Interviewer: The target is a bacterial YCII-related domain-containing protein: MLYIIYQEDRDEGAAEIRKQIKPAHLAYLASFESKLVLGGALLAEDGVKRTGSVLILNMGSLAEAEAFSRDEPFRKAGLFKSVKISHMRRGQWNPAAAPATAEGN

The starting antibody Fv, numbered sequentially along each chain, is: VH: QITLKESGPTLVKPTQTLTLTCTFSGFSLSTAGREISWIRQPPGKALEWLASIDYEDDKENNPSLKSRLTVTKDTSKNQVVLTMTNMDPVDTATYYCARSNNGFIGLGAFDIWGQGTLVTVSS VL: DIQMTQSPSSLSTSVGDRVTITCRASQDVKFVVAWYQQKPGKAPKLLIYAAKRLESGVASRFSGSGSGTDFTFTISSLQPEDVATYFCQQQYDGSYTFGQGTKLEIK

Here is the predicted structure of the unmutated complex.
Amino acid sequence: MLYIIYQEDRDEGAAEIRKQIKPAHLAYLASFESKLVLGGALLAEDGVKRTGSVLILNMGSLAEAEAFSRDEPFRKAGLFKSVKISHMRRGQWNPAAAPATAEGN
Amino acid sequence: QITLKESGPTLVKPTQTLTLTCTFSGFSLSTAGREISWIRQPPGKALEWLASIDYEDDKENNPSLKSRLTVTKDTSKNQVVLTMTNMDPVDTATYYCARSNNGFIGLGAFDIWGQGTLVTVSS
Amino acid sequence: DIQMTQSPSSLSTSVGDRVTITCRASQDVKFVVAWYQQKPGKAPKLLIYAAKRLESGVASRFSGSGSGTDFTFTISSLQPEDVATYFCQQQYDGSYTFGQGTKLEIK
């Protein structure tokens, strides 16, 4: 079953947490490679400042997605001021629309 | 075919600044998870990571050399540039650039390496 | 700074023998360890990543195992072309550190 996790960064100190915790965060995501459909940073209008993140996961239940989110290193370090987890269904799917760059340019 | 090639001076004098360019082809540094790193190897010694730059322009320097190192990229030229200040004879090494096999998986493993360039620091 | 300590520093054995090289991290690095082969005058070649995953195009006689602090690299049956120096590397803490290397020779 698919779950989206939408996360917004805290107002202050987020960049420092992201830099310090990034290696642990990446290792955590890699341990879920078979379940991680999409992950990425949300960006401010300048296209540079990170304001949050989005993950799409293939999990067995909402409880599993919640456990993943609670144990995730950015969240444990207090990076996010809000986290929303929703069950979803894949409707449209066209990854070829963004093959060139991380931003889809 | 994926390639990386180091270019720059092979002989520098003590106190000079070294500038090395890594030119690559067959991939883009704008692809999610891509990272280019500089690694050196003194003759007969272990590999030492120097600096990295990724697709998001995140940079990391080896803490023991942090103030001496600058890494930049030019994605339009498929180039990554290392600058290392105040060179000393102990910095004599083969310098490599390498690509990380990462994104969500592979996390910083260097899957493609340049052939290396020997830089000698001598008066 | 995470230290990677390899053992042994050198090893001499016979063609067809099983080779085992260990690497110990000074801190928990989870599974974020790679193994490289380097022949004289050449750049390193990636063999194993994420502790146990075989890189594409690498012979199946090479394998890796371990997690946390203790990691093992194995050649199931040594071939003449496997004479090289082998390095472990951790990638967990963003500082990327290599082991000191293990020189492998044939008797």

Designer: Every structure and binding outcome here is computed rather than measured.

Interviewer: What happens in the first round, with light-chain G94H?

Designer: Predicted affinity is higher, and the mutation is kept. Glycine in CDR-L3 only grazes target Pro23. Histidine rests against target Gln20 and Pro23 and hydrogen-bonds to the backbone of Lys19 and Gln20, while light-chain Val32 gains contact with target Ala27. The side chain probably fills space that glycine leaves empty beside this helix.

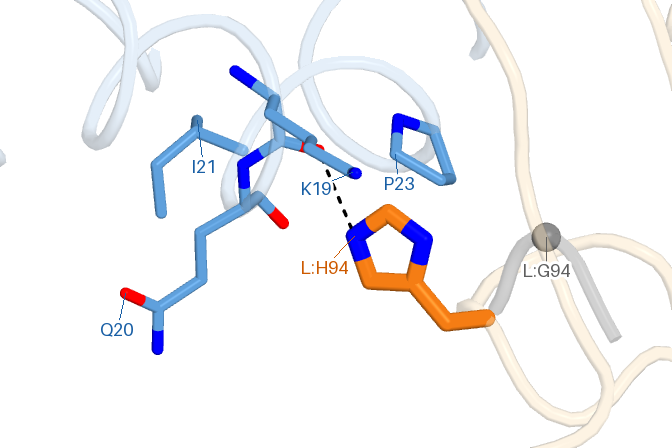
Light-chain G94H is shown near target Lys19, Gln20 and Pro23, with the old side chain gray, the new one orange and target residues blue. In every panel, a dashed line is a polar contact in that particular model; only those that persist from model to model count as bonds in the text.

Interviewer: And heavy-chain E56D, in CDR-H2?

Designer: The calculation disfavors it against the best design so far, so glutamate stays. Either acid forms a salt bridge with target Arg50, but with aspartate here, heavy-chain Asp58 loses its own bridge to that arginine. The shorter side chain may make Arg50 harder to share.

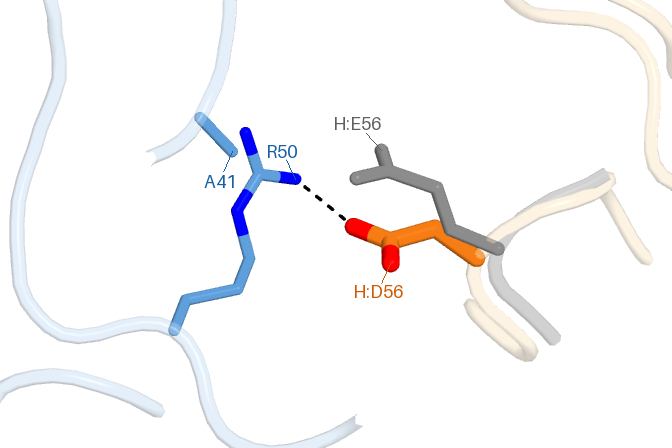
Heavy-chain E56D is shown with target Ala41 and Arg50.

Interviewer: How does heavy-chain I105Y fare?

Designer: It is predicted to be harmful and is dropped. Isoleucine in CDR-H3 touches target Glu33; tyrosine also reaches Leu29, Ala30 and Leu36, and heavy-chain Phe104 picks up target Ala30. However, heavy-chain Ser30 and Tyr55 lose their contacts with target Ala102, and heavy-chain Asp58 its bridge to target Arg50. Accommodating the ring seems to shift the antibody at the expense of contacts elsewhere.

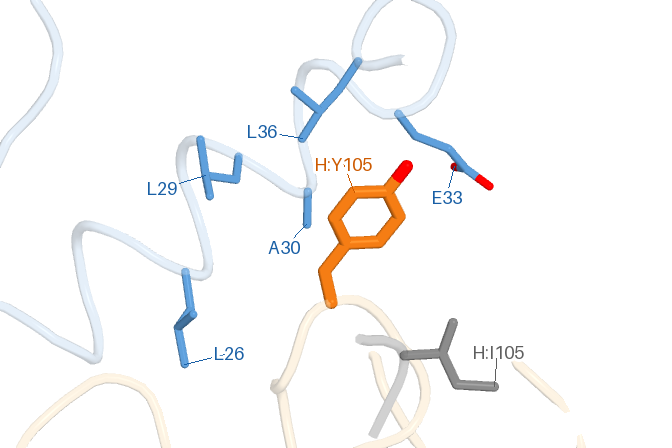
Heavy-chain I105Y appears with target Leu29, Ala30, Glu33 and Leu36, the old binder overlaid on the new pose.

Interviewer: What about heavy-chain D54Y?

Designer: Predicted affinity is far lower, so aspartate remains. It forms a salt bridge from CDR-H2 to target Lys22, whereas the tyrosine variant cannot be placed reliably on the target. Lost charge pairing and added bulk are both plausible causes.

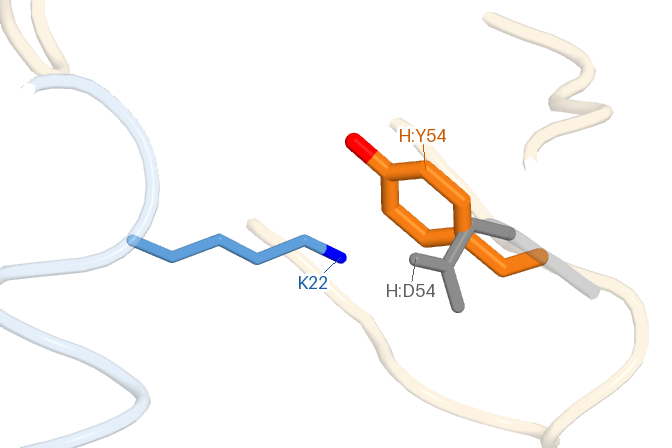
Heavy-chain D54Y appears with target Lys22, the variant overlaid on the earlier design's pose.

Interviewer: What does light-chain H94N do?

Designer: It is disfavored by the calculation, and histidine stays. Asparagine merely brushes target Lys19 and Pro23, without histidine's packing or backbone hydrogen bonds. Although it can donate hydrogen bonds, it may be too small to sit snugly against this helix.

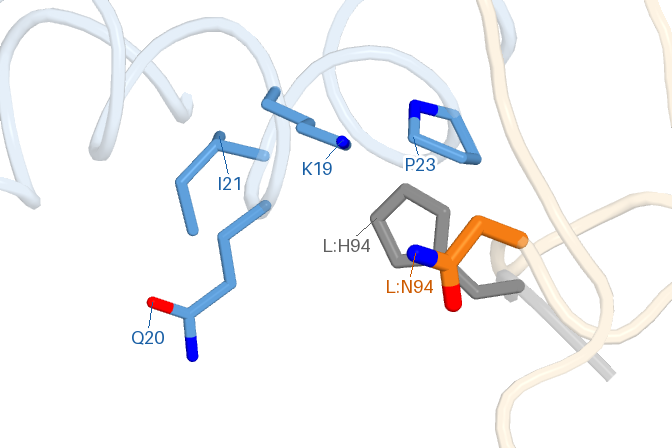
Light-chain H94N is drawn beside target Lys19, Gln20 and Pro23.

Interviewer: How about heavy-chain L107I, in CDR-H3?

Designer: This is predicted to be very harmful and is discarded. Leucine lies against target Ala30, but the isoleucine variant has no dependable pose, so its contacts cannot explain the result. Isoleucine branches closer to the backbone, which might disturb the loop or its fit against the helix.

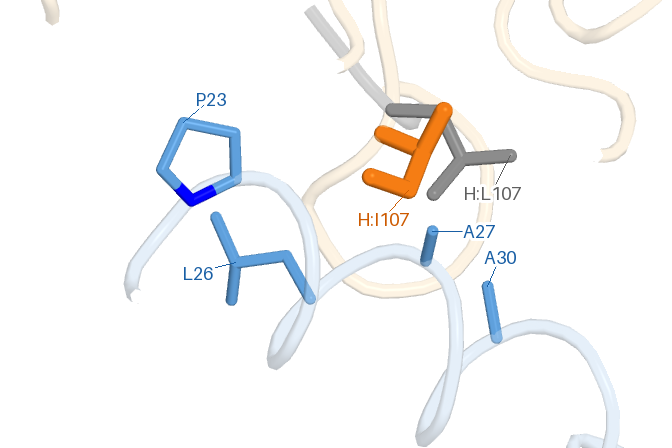
Heavy-chain L107I is shown with target Pro23, Leu26, Ala27 and Ala30.

Interviewer: What comes of heavy-chain E60Y?

Designer: The calculation favors it, and it joins light-chain His94 in the best design so far. By this round, the CDR-H2 glutamate hardly reaches target Lys19. Tyrosine lies against that lysine and hydrogen-bonds to its backbone, while heavy-chain Glu56 gains a salt bridge to target Lys22. A ring tipped with a hydroxyl apparently offers more here than a loosely placed charge.

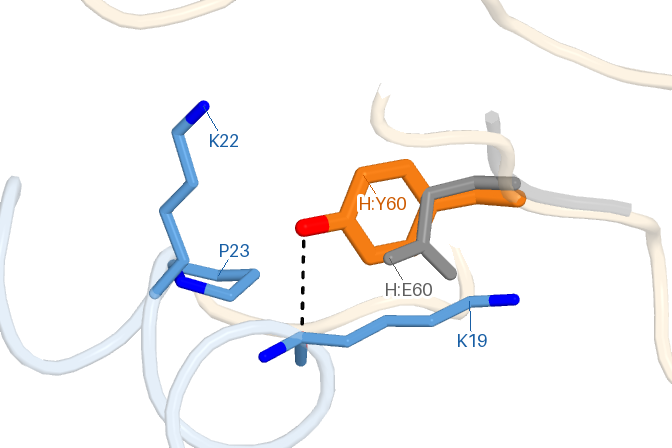
Heavy-chain E60Y is drawn with target Lys19, Lys22 and Pro23.

Interviewer: And heavy-chain E56D on this new background?

Designer: Predicted affinity is far lower, and glutamate is retained. It now bridges both target Lys22 and Arg50, while the aspartate variant yields no trustworthy pose. Both rounds with this mutation suggest that glutamate's extra reach matters, since the charge is unchanged.

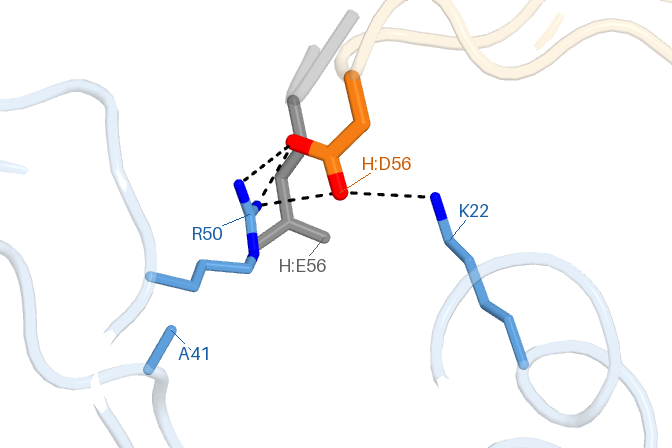
Heavy-chain E56D appears with target Lys22, Ala41 and Arg50.

Interviewer: What is the result for heavy-chain G33N?

Designer: It is predicted to be helpful and is carried forward. Glycine in CDR-H1 has no consistent contact with the target. Asparagine just brushes target Leu26, while heavy-chain Leu107 loses its packing against that residue. These small changes do not explain the gain.

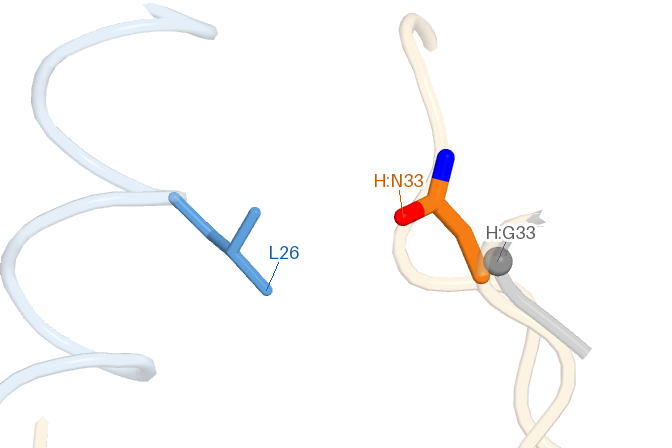
Heavy-chain G33N is shown beside target Leu26.

Interviewer: And next door, heavy-chain A32G?

Designer: That mutation is disfavored by the calculation, so alanine stays. Its methyl group sits against target Ala102, a contact glycine cannot maintain. Heavy-chain Ser30 also loses its packing with target Thr101, although heavy-chain Leu107 regains target Leu26. The methyl probably helps seat CDR-H1 against the target's C-terminal loop.

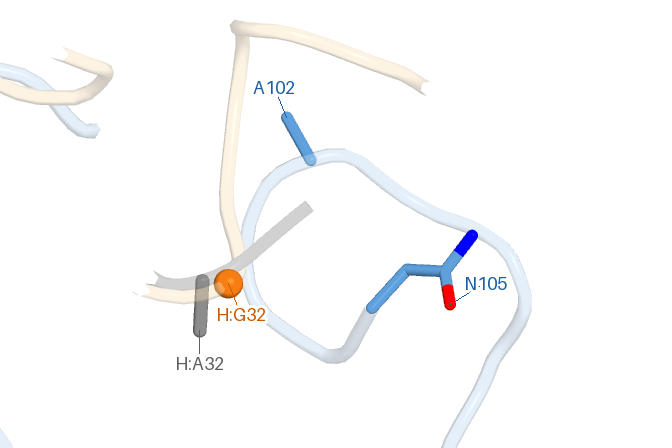
Heavy-chain A32G is drawn with target Ala102 and Asn105.

Interviewer: Where does heavy-chain N102S land?

Designer: Predicted affinity is about the same, and the best design so far stands. Asparagine in CDR-H3 only skims target Leu26, and serine makes no lasting contact. Heavy-chain Leu107 loses its contact with target Ala30 at no evident cost. The asparagine seems to contribute little directly.

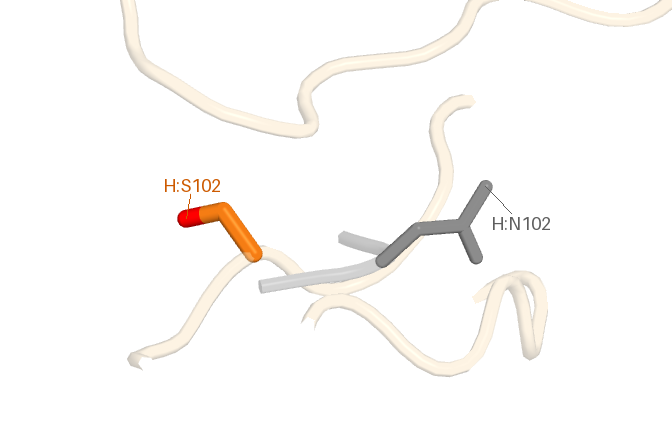
Heavy-chain N102S is shown with the old binder overlaid on the new pose and no target residue near enough to draw.

Interviewer: What happens with heavy-chain F104L?

Designer: It is predicted to be harmless, but brings no gain and is not kept. Both side chains reach from CDR-H3 to target Glu33 and Leu36, and leucine adds Leu29. Heavy-chain Leu107 also gains target Leu26 and Ala27, and light-chain His94 gains target Pro23. Either hydrophobic residue seems adequate, and additional contacts need not raise predicted affinity.

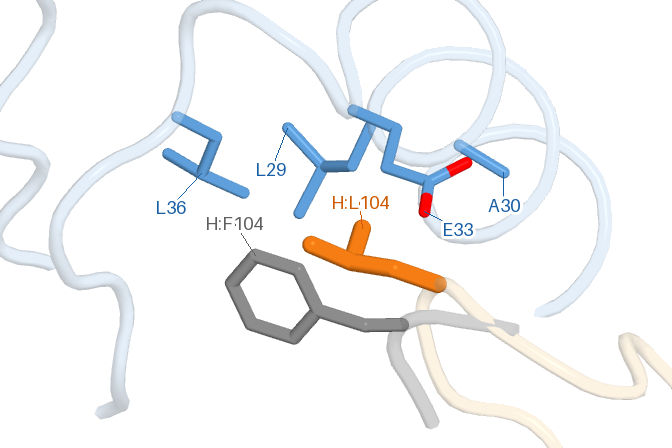
Heavy-chain F104L appears with target Leu29, Glu33 and Leu36.

Interviewer: How does heavy-chain Y60G compare?

Designer: Predicted affinity is lower, so tyrosine remains. Glycine gives up both the packing and the backbone hydrogen bond with target Lys19. Light-chain His94 regains a hydrogen bond to that backbone and packing against target Pro23, but this apparently cannot make up for the missing tyrosine.

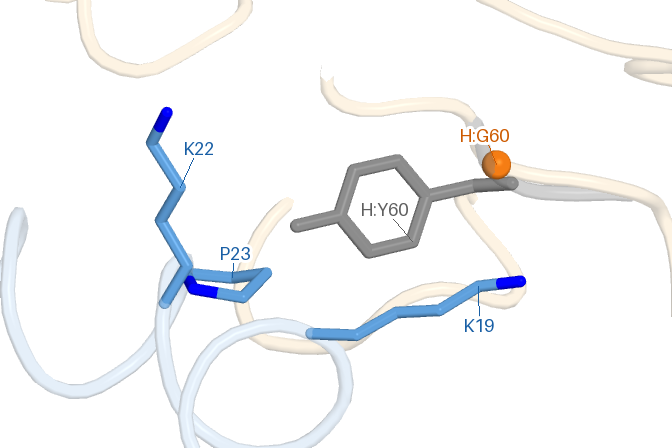
Heavy-chain Y60G is shown with target Lys19, Lys22 and Pro23.

Interviewer: What about light-chain Y92F, in CDR-L3?

Designer: The calculation has no real preference, and tyrosine stays. Both rings rest against target Ala27, and with phenylalanine, heavy-chain Leu107 gains contact with target Leu26 and Ala27. The hydroxyl therefore looks dispensable.

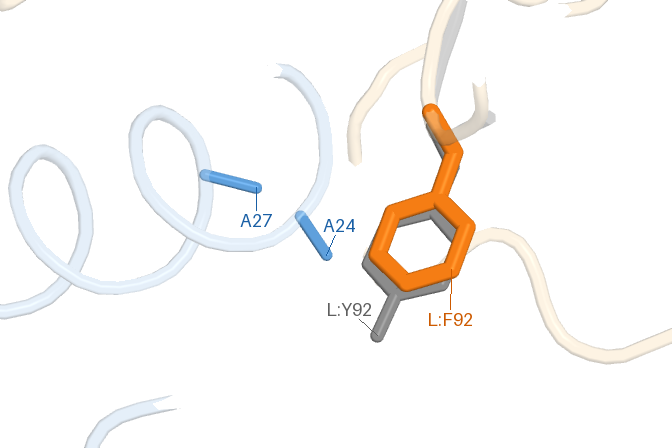
Light-chain Y92F is drawn beside target Ala24 and Ala27.

Interviewer: And light-chain H94L?

Designer: Predicted affinity is essentially unchanged, so histidine is retained. In the best design so far it only grazes target Gln20 and Pro23, while leucine settles against Pro23. Since leucine matches histidine, and glycine and asparagine fall short in earlier rounds, enough bulk to reach the proline may matter more than hydrogen bonding.

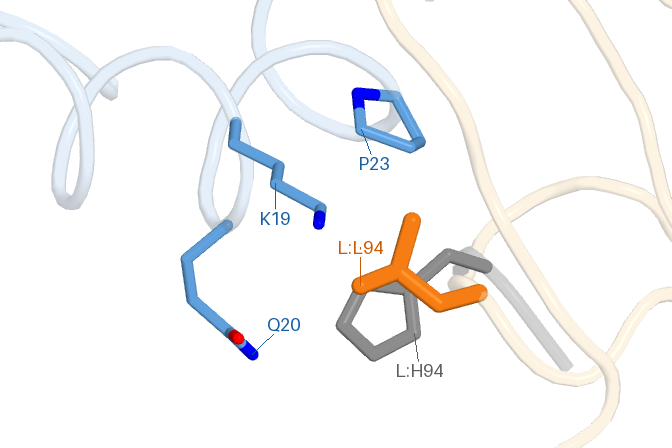
Light-chain H94L appears with target Lys19, Gln20 and Pro23.

Interviewer: What does heavy-chain Y60N give?

Designer: It is predicted to be harmful and is set aside. Asparagine makes only glancing contact with target Lys19, losing tyrosine's packing and backbone hydrogen bond. Like glutamate and glycine, it probably lacks the length and broad surface to supply both.

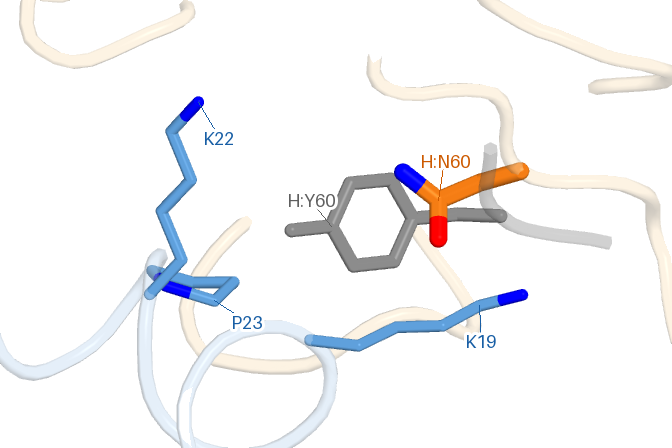
Heavy-chain Y60N is drawn with target Lys19, Lys22 and Pro23.

Interviewer: How does heavy-chain I105L turn out?

Designer: It is predicted to be neutral and is not adopted. Isoleucine now scarcely meets target Glu33, and leucine has no persistent contact; heavy-chain Ser30 also loses its packing with target Thr101. This position seems to accept a similarly sized aliphatic residue more readily than the larger tyrosine.

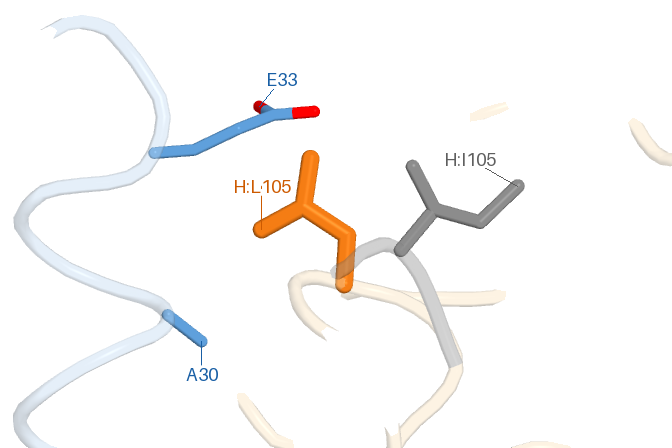
Heavy-chain I105L is shown with target Ala30 and Glu33.

Interviewer: Which design is best overall?

Designer: The one combining light-chain G94H with heavy-chain E60Y and G33N. Its predicted affinity is far higher than the starting design's, and its interface is modelled with confidence. Its sequence is: VH: QITLKESGPTLVKPTQTLTLTCTFSGFSLSTANREISWIRQPPGKALEWLASIDYEDDKYNNPSLKSRLTVTKDTSKNQVVLTMTNMDPVDTATYYCARSNNGFIGLGAFDIWGQGTLVTVSS VL: DIQMTQSPSSLSTSVGDRVTITCRASQDVKFVVAWYQQKPGKAPKLLIYAAKRLESGVASRFSGSGSGTDFTFTISSLQPEDVATYFCQQQYDHSYTFGQGTKLEIK

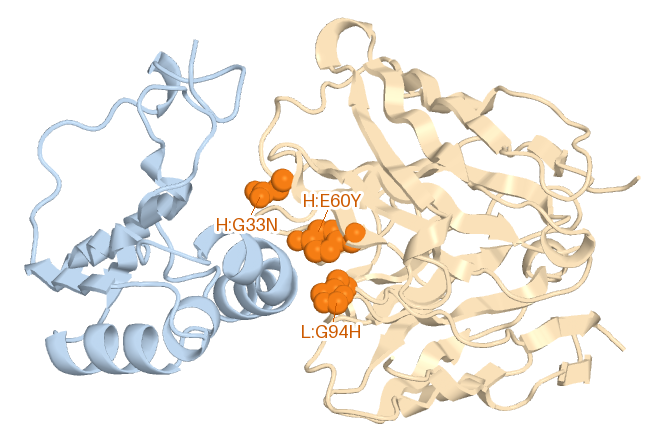
The whole final complex is shown with the target pale blue, the binder pale orange and side chains that differ from the start as orange spheres.

Interviewer: What does this target want from a binder?

Designer: The predictions favor an acidic CDR-H2 facing the target's basic residues: heavy-chain Asp54 pairs with target Lys22, and heavy-chain Glu56 and Asp58 with both Lys22 and Arg50. Nearby, they favor heavy-chain Tyr60 against target Lys19, and histidine or leucine at light-chain 94 beside target Pro23. Heavy-chain Asn33 is preferred over glycine, for unclear reasons.

Further along the target, the modelled contacts are mostly hydrophobic. A light-chain ring at 92 meets target Ala27, heavy-chain Leu107 meets target Ala30, and phenylalanine or leucine at heavy-chain 104 covers target Glu33 and Leu36. Light-chain Phe31 lies against target Ala30 and Ser31, and light-chain Arg53 pairs with target Glu33, though neither is varied here. Heavy-chain Ser30, Ala32 and Tyr55 hold the target loop around Ala102.

On the heavy chain, the predictions argue against tyrosine at 54 or 105, a shorter acid at 56, isoleucine at 107, glycine at 32, and trading Tyr60 for glutamate, asparagine or glycine. On the light chain, they disfavor glycine or asparagine at 94. Even conservative swaps can be costly in the calculation, so reach and shape deserve as much attention as charge and hydrophobicity.